A tryptophan, with its broad aromatic face, marks the binding site on a strand of the target, the Actinomycetes UPF0225 protein FHX52_1342. The binder is a nanobody, numbered sequentially along its chain rather than by an antibody scheme. All structures and changes in binding here are computed, not measured.

Target: MTLGGGSRVVPEGELCPCDSTLPYAACCGPLVAGERLASTAEQLMRSRYTAYAVGEALHGWRTWHPATRPERVTPDPATTWTGLTVLRVEGGGEDDETGVVEFVARWREPSAGRGARTGELHEVSRFGRRAGRWLYVDGDVG

Starting nanobody: DVQLQASGGGSVQAGGSLRLSCVASQNISNRYRWGWYRQVPGSQRERVALIHREDPDYAGSVEGRFTISRDNAKNSIYLQMNNLKPEDSAVYYCRAATLPAYWGQGTQVTVSS

The two are predicted to dock like this:
Amino acid sequence: MTLGGGSRVVPEGELCPCDSTLPYAACCGPLVAGERLASTAEQLMRSRYTAYAVGEALHGWRTWHPATRPERVTPDPATTWTGLTVLRVEGGGEDDETGVVEFVARWREPSAGRGARTGELHEVSRFGRRAGRWLYVDGDVG
Amino acid sequence: DVQLQASGGGSVQAGGSLRLSCVASQNISNRYRWGWYRQVPGSQRERVALIHREDPDYAGSVEGRFTISRDNAKNSIYLQMNNLKPEDSAVYYCRAATLPAYWGQGTQVTVSS
Repeated sequence: MTLGGGSRVVPEGELCPCDSTLPYAACCGPLVAGERLASTAEQLMRSRYTAYAVGEALHGWRTWHPATRPERVTPDPATTWTGLTVLRVEGGGEDDETGVVEFVARWREPSAGRGARTGELHEVSRFGRRAGRWLYVDGDVG
Repeated sequence: DVQLQASGGGSVQAGGSLRLSCVASQNISNRYRWGWYRQVPGSQRERVALIHREDPDYAGSVEGRFTISRDNAKNSIYLQMNNLKPEDSAVYYCRAATLPAYWGQGTQVTVSS
């Protein structure tokens, strides 16, 4: 139940919302819960998408580079994120200091008197490693 | 980072018009939903008008009176508000539906009888 926003518990064995085809608990779950740090920029990007999809906005804020981070991350109850496709990864490996992840995130929103509207968000996101941690820096939305 | 700055609010008598503007600090693709919400004290923010590509979507209470438009060259959207009513009084917020969404500072619209 995701009406009105808020966090939800992902059932054991459920596939990760990031569409990696792995169970949530073996993919983004430990990262979103703060139990593990991302090893790569792509892993971080997937965990941030998943966090927003399940209503865990704090993970998004915590993993945002301080130089570019907004004061707070506000829930968006009008948007349901329905899937993710990673298009391209440049750098961002375990031994890299920077990385770029290009992706498409699919969304759905209710529409008065009509069926739900759907669409895609396309972003080229930049990541940097700081004190051994991957952080989201900024992205080109388009 | 993306910053949104809304402007154009003010006080007007019922039946009047105002035009709100929202400027983004960088170009926002027409693939995103971008638009306006409003809020009165003690209530949740409510959708007013959004634009996605060239397809606007309006709340029923403003349809026919408000018009949203986009100027990509200026990284801006606009809300033309005509035939204003006292119930349109609110703080109006600009929103870009990115991941996560970005919100602008509000601009006050006050419509008096």

That tryptophan is the target's Trp107. Each trial makes substitutions in the current lead, initially the starting nanobody, and is compared with it.

## Trial 1: position 95

What happens when CDR3 arginine 95 changes to glutamine?

Result: The variant comes out far behind in the prediction and is dropped. Arg95 forms a salt bridge with the target's Asp76 and a hydrogen bond to its Thr79, whereas the variant cannot be placed reliably. Glutamine is shorter and neutral, so losing the charge pair is a likely cause.

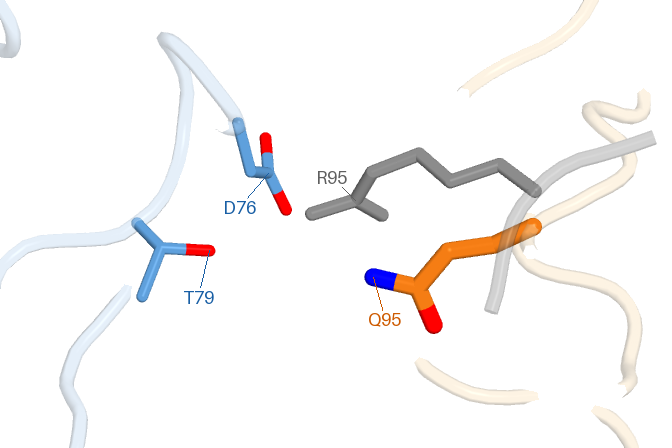
Arginine 95 to glutamine near the target's Asp76 and Thr79, with the old side chain gray, the new one orange and target residues blue. Dashes in these pictures mark polar contacts in a single prediction; only those that persist from model to model count as bonds in the text.

## Trial 2: position 33

How does CDR1 arginine 33 to proline fare?

Result: It is inferior by the score and is not kept. Arg33 lies against the target's Trp107, pairs with Glu109 and hydrogen-bonds to Thr79. No dependable arrangement emerges with proline, which donates no hydrogen bonds and may distort the backbone.

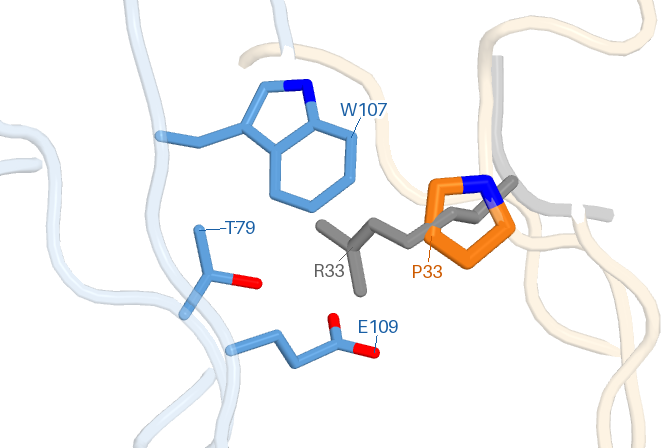
Arginine 33 to proline, with the target's Thr79, Trp107 and Glu109.

## Trial 3: positions 33 and 95

What follows from combining arginine 33 to proline with arginine 95 to tyrosine?

Result: A much weaker binder is expected, and the lead stands. Neither replacement can form a salt bridge to the target's Glu109 or Asp76, and the complex becomes uncertain. Proline alone costs less, which suggests that tyrosine adds to the damage.

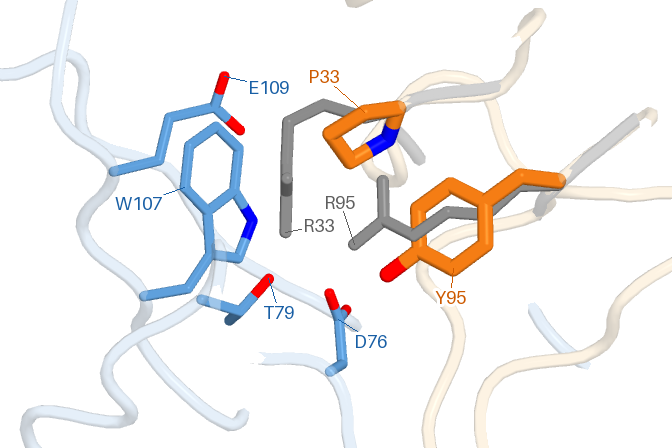
Arginine 33 to proline and arginine 95 to tyrosine, laid onto the earlier pose beside the target's Asp76, Thr79, Trp107 and Glu109.

## Trial 4: positions 33 and 99

What about arginine 33 to leucine together with CDR3 leucine 99 to phenylalanine?

Result: The modelled interaction gets much weaker, so both are discarded. Leu99 sits among the target's aromatic Tyr49, Tyr52, Trp81 and Phe103; the variant has no trustworthy placement. Phenylalanine may crowd this pocket, while Leu33 cannot hydrogen-bond to the target's Glu109. Either could be responsible.

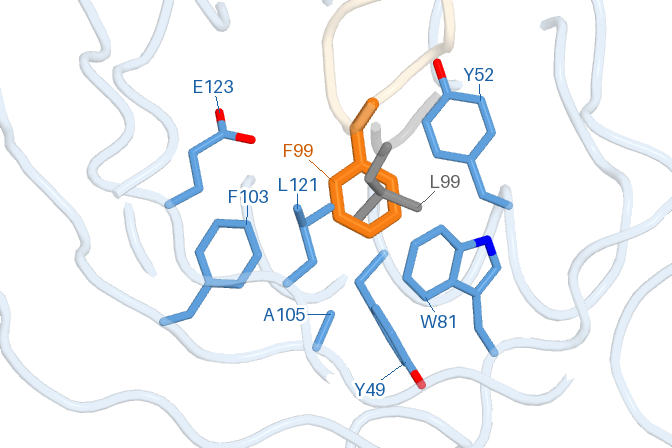
Leucine 99 to phenylalanine among the target's Tyr49, Tyr52, Trp81 and Phe103.

## Trial 5: position 99

What does leucine 99 to isoleucine do?

Result: It is far inferior by the score, and leucine stays. The packing in the target's aromatic pocket gives way to an uncertain complex. Isoleucine matches leucine in size and hydrophobicity but branches nearer the backbone, so shape probably matters here.

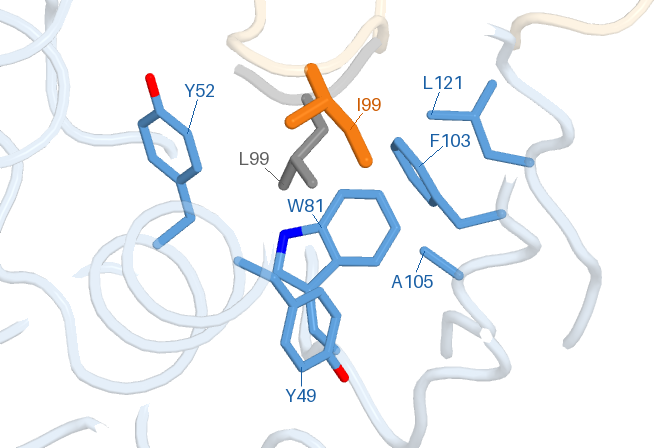
Leucine 99 to isoleucine, with the target's Tyr49, Tyr52, Trp81 and Phe103.

## Trial 6: position 101

How does CDR3 alanine 101 to leucine compare?

Result: It falls far behind in the prediction and is set aside. Ala101 rests against the target's Asp76, and the leucine variant is not convincingly docked. A bulky nonpolar group may crowd the aspartate that the binder's Arg95 pairs with.

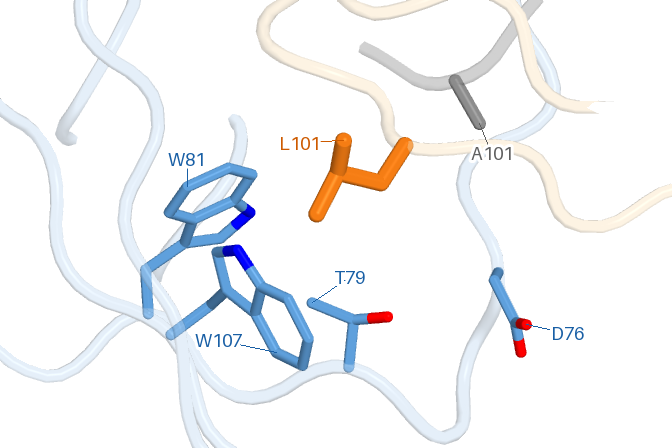
Alanine 101 to leucine near the target's Asp76, Thr79, Trp81 and Trp107.

## Trial 7: positions 33 and 52

What comes of arginine 33 to asparagine with CDR2 histidine 52 to leucine?

Result: The pair is superior by the score and becomes the current lead. Asn33 gives up the salt bridge and the bond to the target's Thr79, but still lies on Trp107 and hydrogen-bonds to Glu109 and Arg117. Its amide both donates and accepts, which may suit these oppositely charged neighbours.

Leu52 keeps histidine's contact with the target's Trp107 and adds Arg117. The binder's Asp1 also picks up the target's Trp64 and Tyr136, and its Val2 meets Val141. Neither substitution can be credited alone.

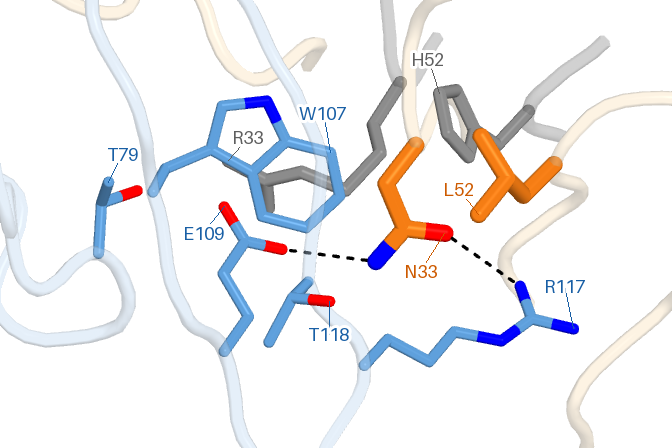
Arginine 33 to asparagine and histidine 52 to leucine, with the target's Trp107, Glu109 and Arg117.

## Trial 8: positions 34, 52 and 53

What is the effect of CDR1 tryptophan 34 to methionine, with leucine 52 to histidine and arginine 53 to lysine in CDR2?

Result: A stronger binder is expected, and all three carry forward. The restored His52 touches the target's Trp107 but not Arg117, and the new contacts of the binder's Asp1 and Val2 vanish. Positions 34 and 53 have no lasting hold on the target before or after. The contacts do not explain the gain, but Leu52 is evidently dispensable.

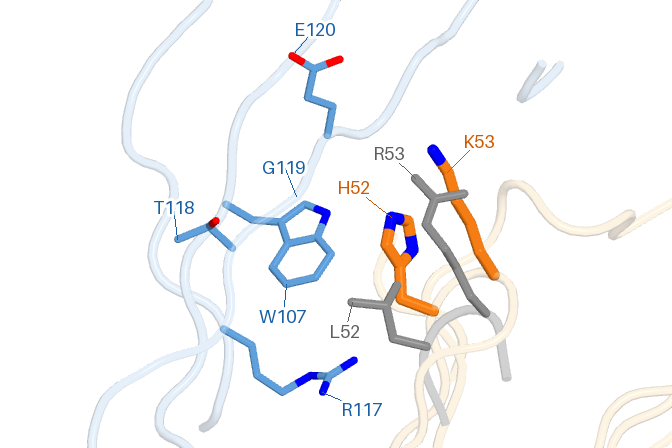
Leucine 52 to histidine and arginine 53 to lysine near the target's Trp107, Arg117 and Glu120.

## Trial 9: positions 33 and 99

How does asparagine 33 to threonine fare alongside leucine 99 to tyrosine?

Result: The modelled interaction weakens sharply, and the lead is unchanged. Asn33's bond to the target's Glu109 and Leu99's pocket contacts give way to an unresolved complex. Threonine may be too short and tyrosine too large, but this trial cannot separate them.

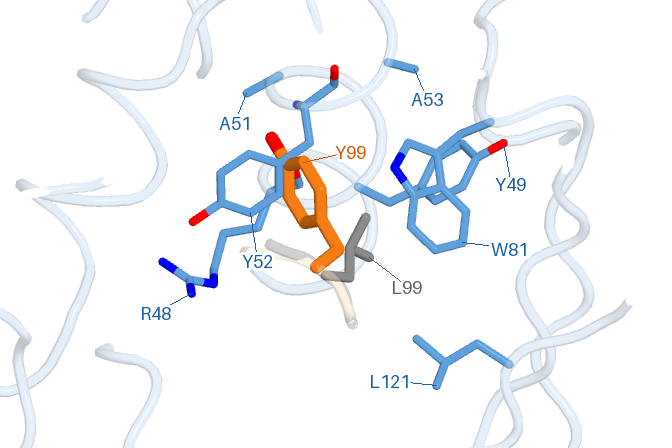
Leucine 99 to tyrosine, laid onto the earlier pose among the target's Tyr49, Tyr52, Trp81 and Leu121.

## Trial 10: position 32

What happens with CDR1 tyrosine 32 to glutamate?

Result: The prediction is about level, so the lead keeps tyrosine. Tyr32 leans on the target's Val141, while glutamate finds no steady partner. The binder's Asn30 gains the target's Leu121, and its Arg31 loses Gly142. The ring seems to contribute little.

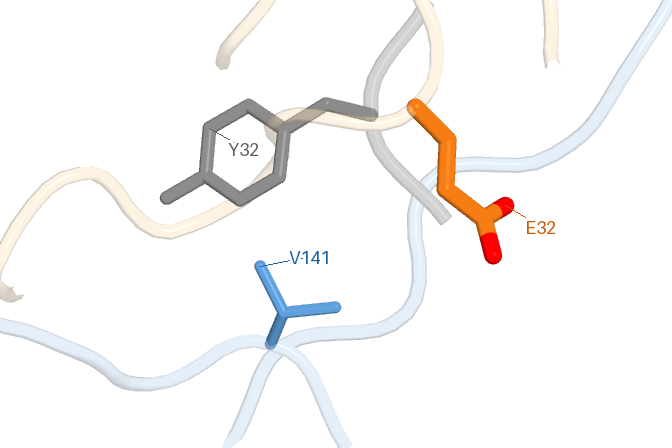
Tyrosine 32 to glutamate beside the target's Val141.

## Trial 11: positions 56 and 95

What does CDR2 proline 56 to leucine do with arginine 95 to alanine?

Result: The variant is far inferior by the score and is dropped. Pro56 only grazes the target's Arg117, whereas Arg95 now bridges both Asp76 and Glu109. The variant's position on the target is unclear. Losing those bridges is the likelier cause, although Leu56 is untested alone.

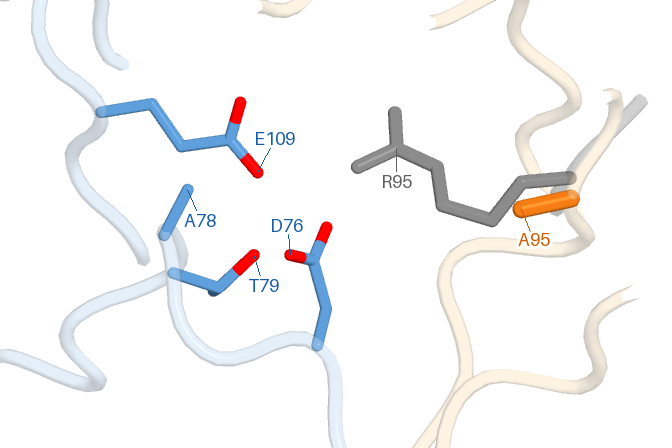
Arginine 95 to alanine, with the target's Asp76, Thr79 and Glu109.

## Trial 12: position 100

How does CDR3 proline 100 to alanine compare?

Result: It comes out ahead in the prediction and becomes the current lead. Proline touches the target's Tyr52, Trp64 and Val73; alanine keeps only Tyr52. Elsewhere, the binder's Leu50 gains the target's Ala112 and Arg117, and its Lys53 pairs with Glu120, while its Arg47, Asp55 and Asp57 lose hydrogen bonds. Removing proline's rigid ring may let the binder settle differently.

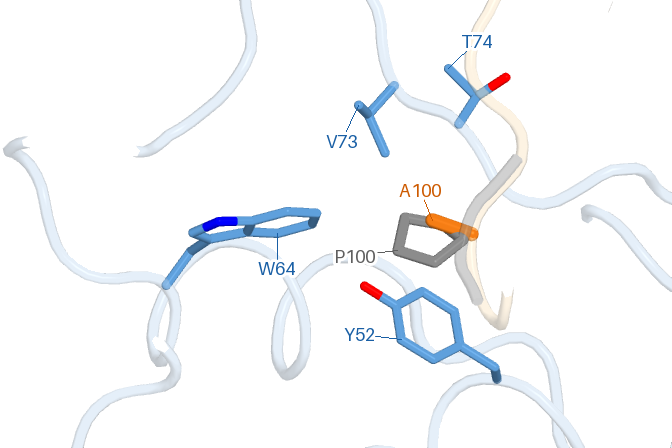
Proline 100 to alanine near the target's Tyr52, Trp64 and Val73.

## Trial 13: positions 33, 53 and 95

What follows from asparagine 33 to glutamate, lysine 53 to histidine and arginine 95 to lysine?

Result: A far weaker binder is expected, and none is kept. No reliable complex is found. Glu33 may repel the target's Glu109, to which asparagine bonds, and histidine, mostly neutral, probably loses the bridge to Glu120. Lysine keeps its charge but lacks arginine's forked tip for spanning the target's Asp76 and Glu109. The blame cannot be apportioned.

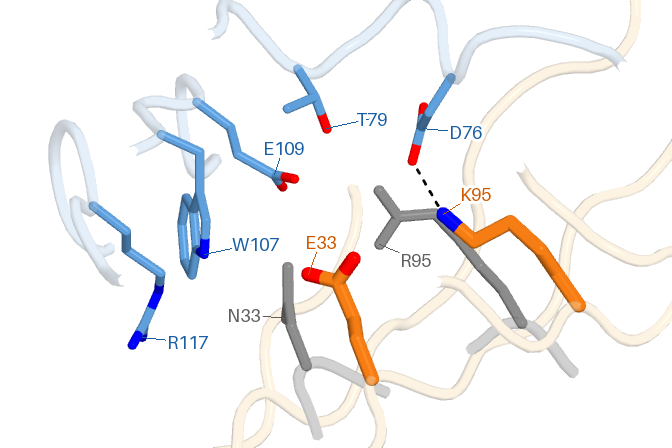
Arginine 95 to lysine and asparagine 33 to glutamate, with the target's Asp76, Trp107, Glu109 and Arg117.

## Trial 14: positions 32 and 102

What about tyrosine 32 to serine with CDR3 tyrosine 102 to tryptophan?

Result: The modelled interaction gets stronger, making this the current lead. Ser32 only brushes the target's Val141. Trp102 keeps tyrosine's contacts with the target's Trp64 and Pro70 but loses Val73. The binder's Ala101 replaces Arg95 in packing against the target's Asp76, while its Arg31 and Lys53 lose their links to Gly142 and Glu120. The larger ring may cover its nonpolar patch better, but neither substitution is isolated.

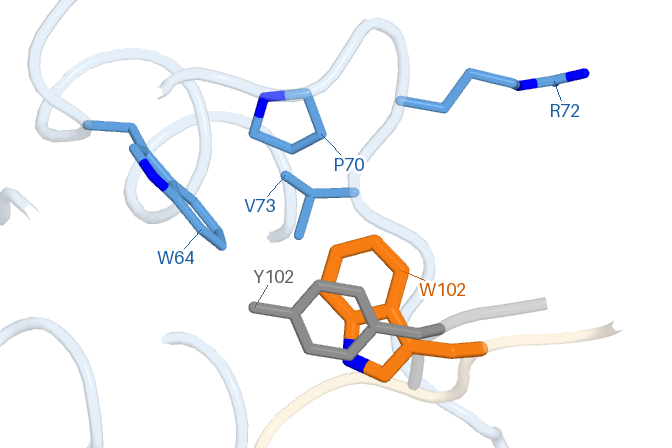
Tyrosine 102 to tryptophan, with the target's Trp64, Pro70 and Val73.

## Trial 15: positions 51, 58 and 98

What comes of isoleucine 51 to leucine and tyrosine 58 to arginine around CDR2, plus CDR3 threonine 98 to tyrosine?

Result: The variant lands far behind in the prediction and is discarded. Ile51 and Thr98 make only glancing contacts, and Tyr58 bonds backbone to backbone with the target's Gly113. The variant's docking is doubtful. Tyr98 might crowd the target's Leu121 and Val141, but the contacts single out no cause.

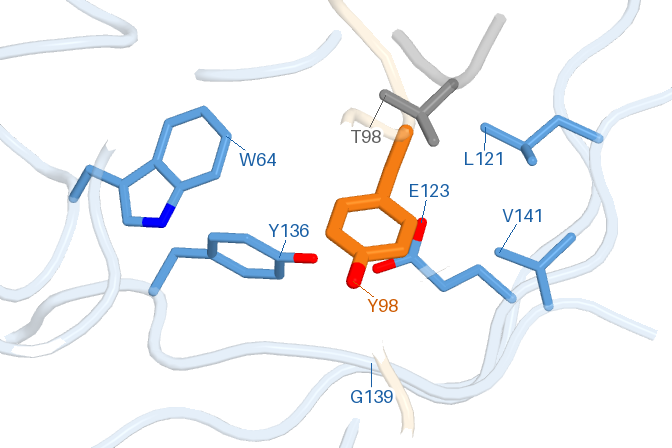
Threonine 98 to tyrosine near the target's Trp64, Leu121 and Val141.

## Trial 16: position 33

What does asparagine 33 to threonine do alone?

Result: It is far inferior by the score, so asparagine stays. Asn33 lies on the target's Trp107 and bonds to Glu109 and Arg117, while the threonine variant cannot be positioned with confidence. Threonine is polar, but probably too short and branched to make those bonds. It could therefore account for trial 9's outcome without Tyr99.

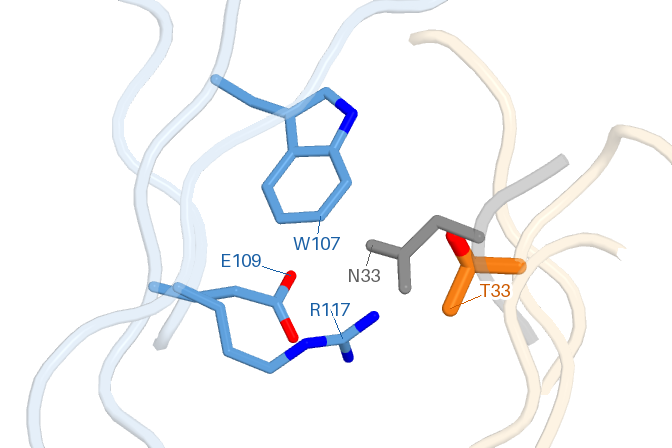
Asparagine 33 to threonine, with the target's Trp107, Glu109 and Arg117.

## What the target wants

The best design comes from trial 14. It has a confidently modelled interface and is expected to be a much stronger binder than the start. It carries the new Ser32, Asn33, Met34, Lys53, Ala100 and Trp102.

Final nanobody: DVQLQASGGGSVQAGGSLRLSCVASQNISNRSNMGWYRQVPGSQRERVALIHKEDPDYAGSVEGRFTISRDNAKNSIYLQMNNLKPEDSAVYYCRAATLAAWWGQGTQVTVSS

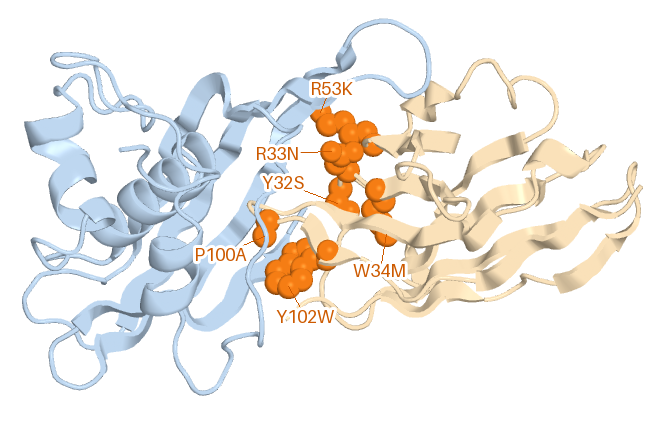
The whole final complex, with the target pale blue, the binder pale orange and side chains that differ from the start as orange spheres.

The predictions favor arginine at binder position 95, facing the target's Asp76 and Glu109, and leucine at 99, in the pocket of the target's Tyr49, Tyr52 and Trp81. At 33 they favor a polar side chain that lies on the target's Trp107 and reaches Glu109, as asparagine does. Alanines suit binder positions 100 and 101, with a large aromatic at 102 against the target's Trp64 and Pro70. The binder's His52 and Asp57 extend the interface at the target's Trp107 and Arg117, while position 32 appears tolerant.

The predictions argue against replacing Arg95, against proline or threonine at 33, and against bulk at 101. At 99, even isoleucine is disfavored.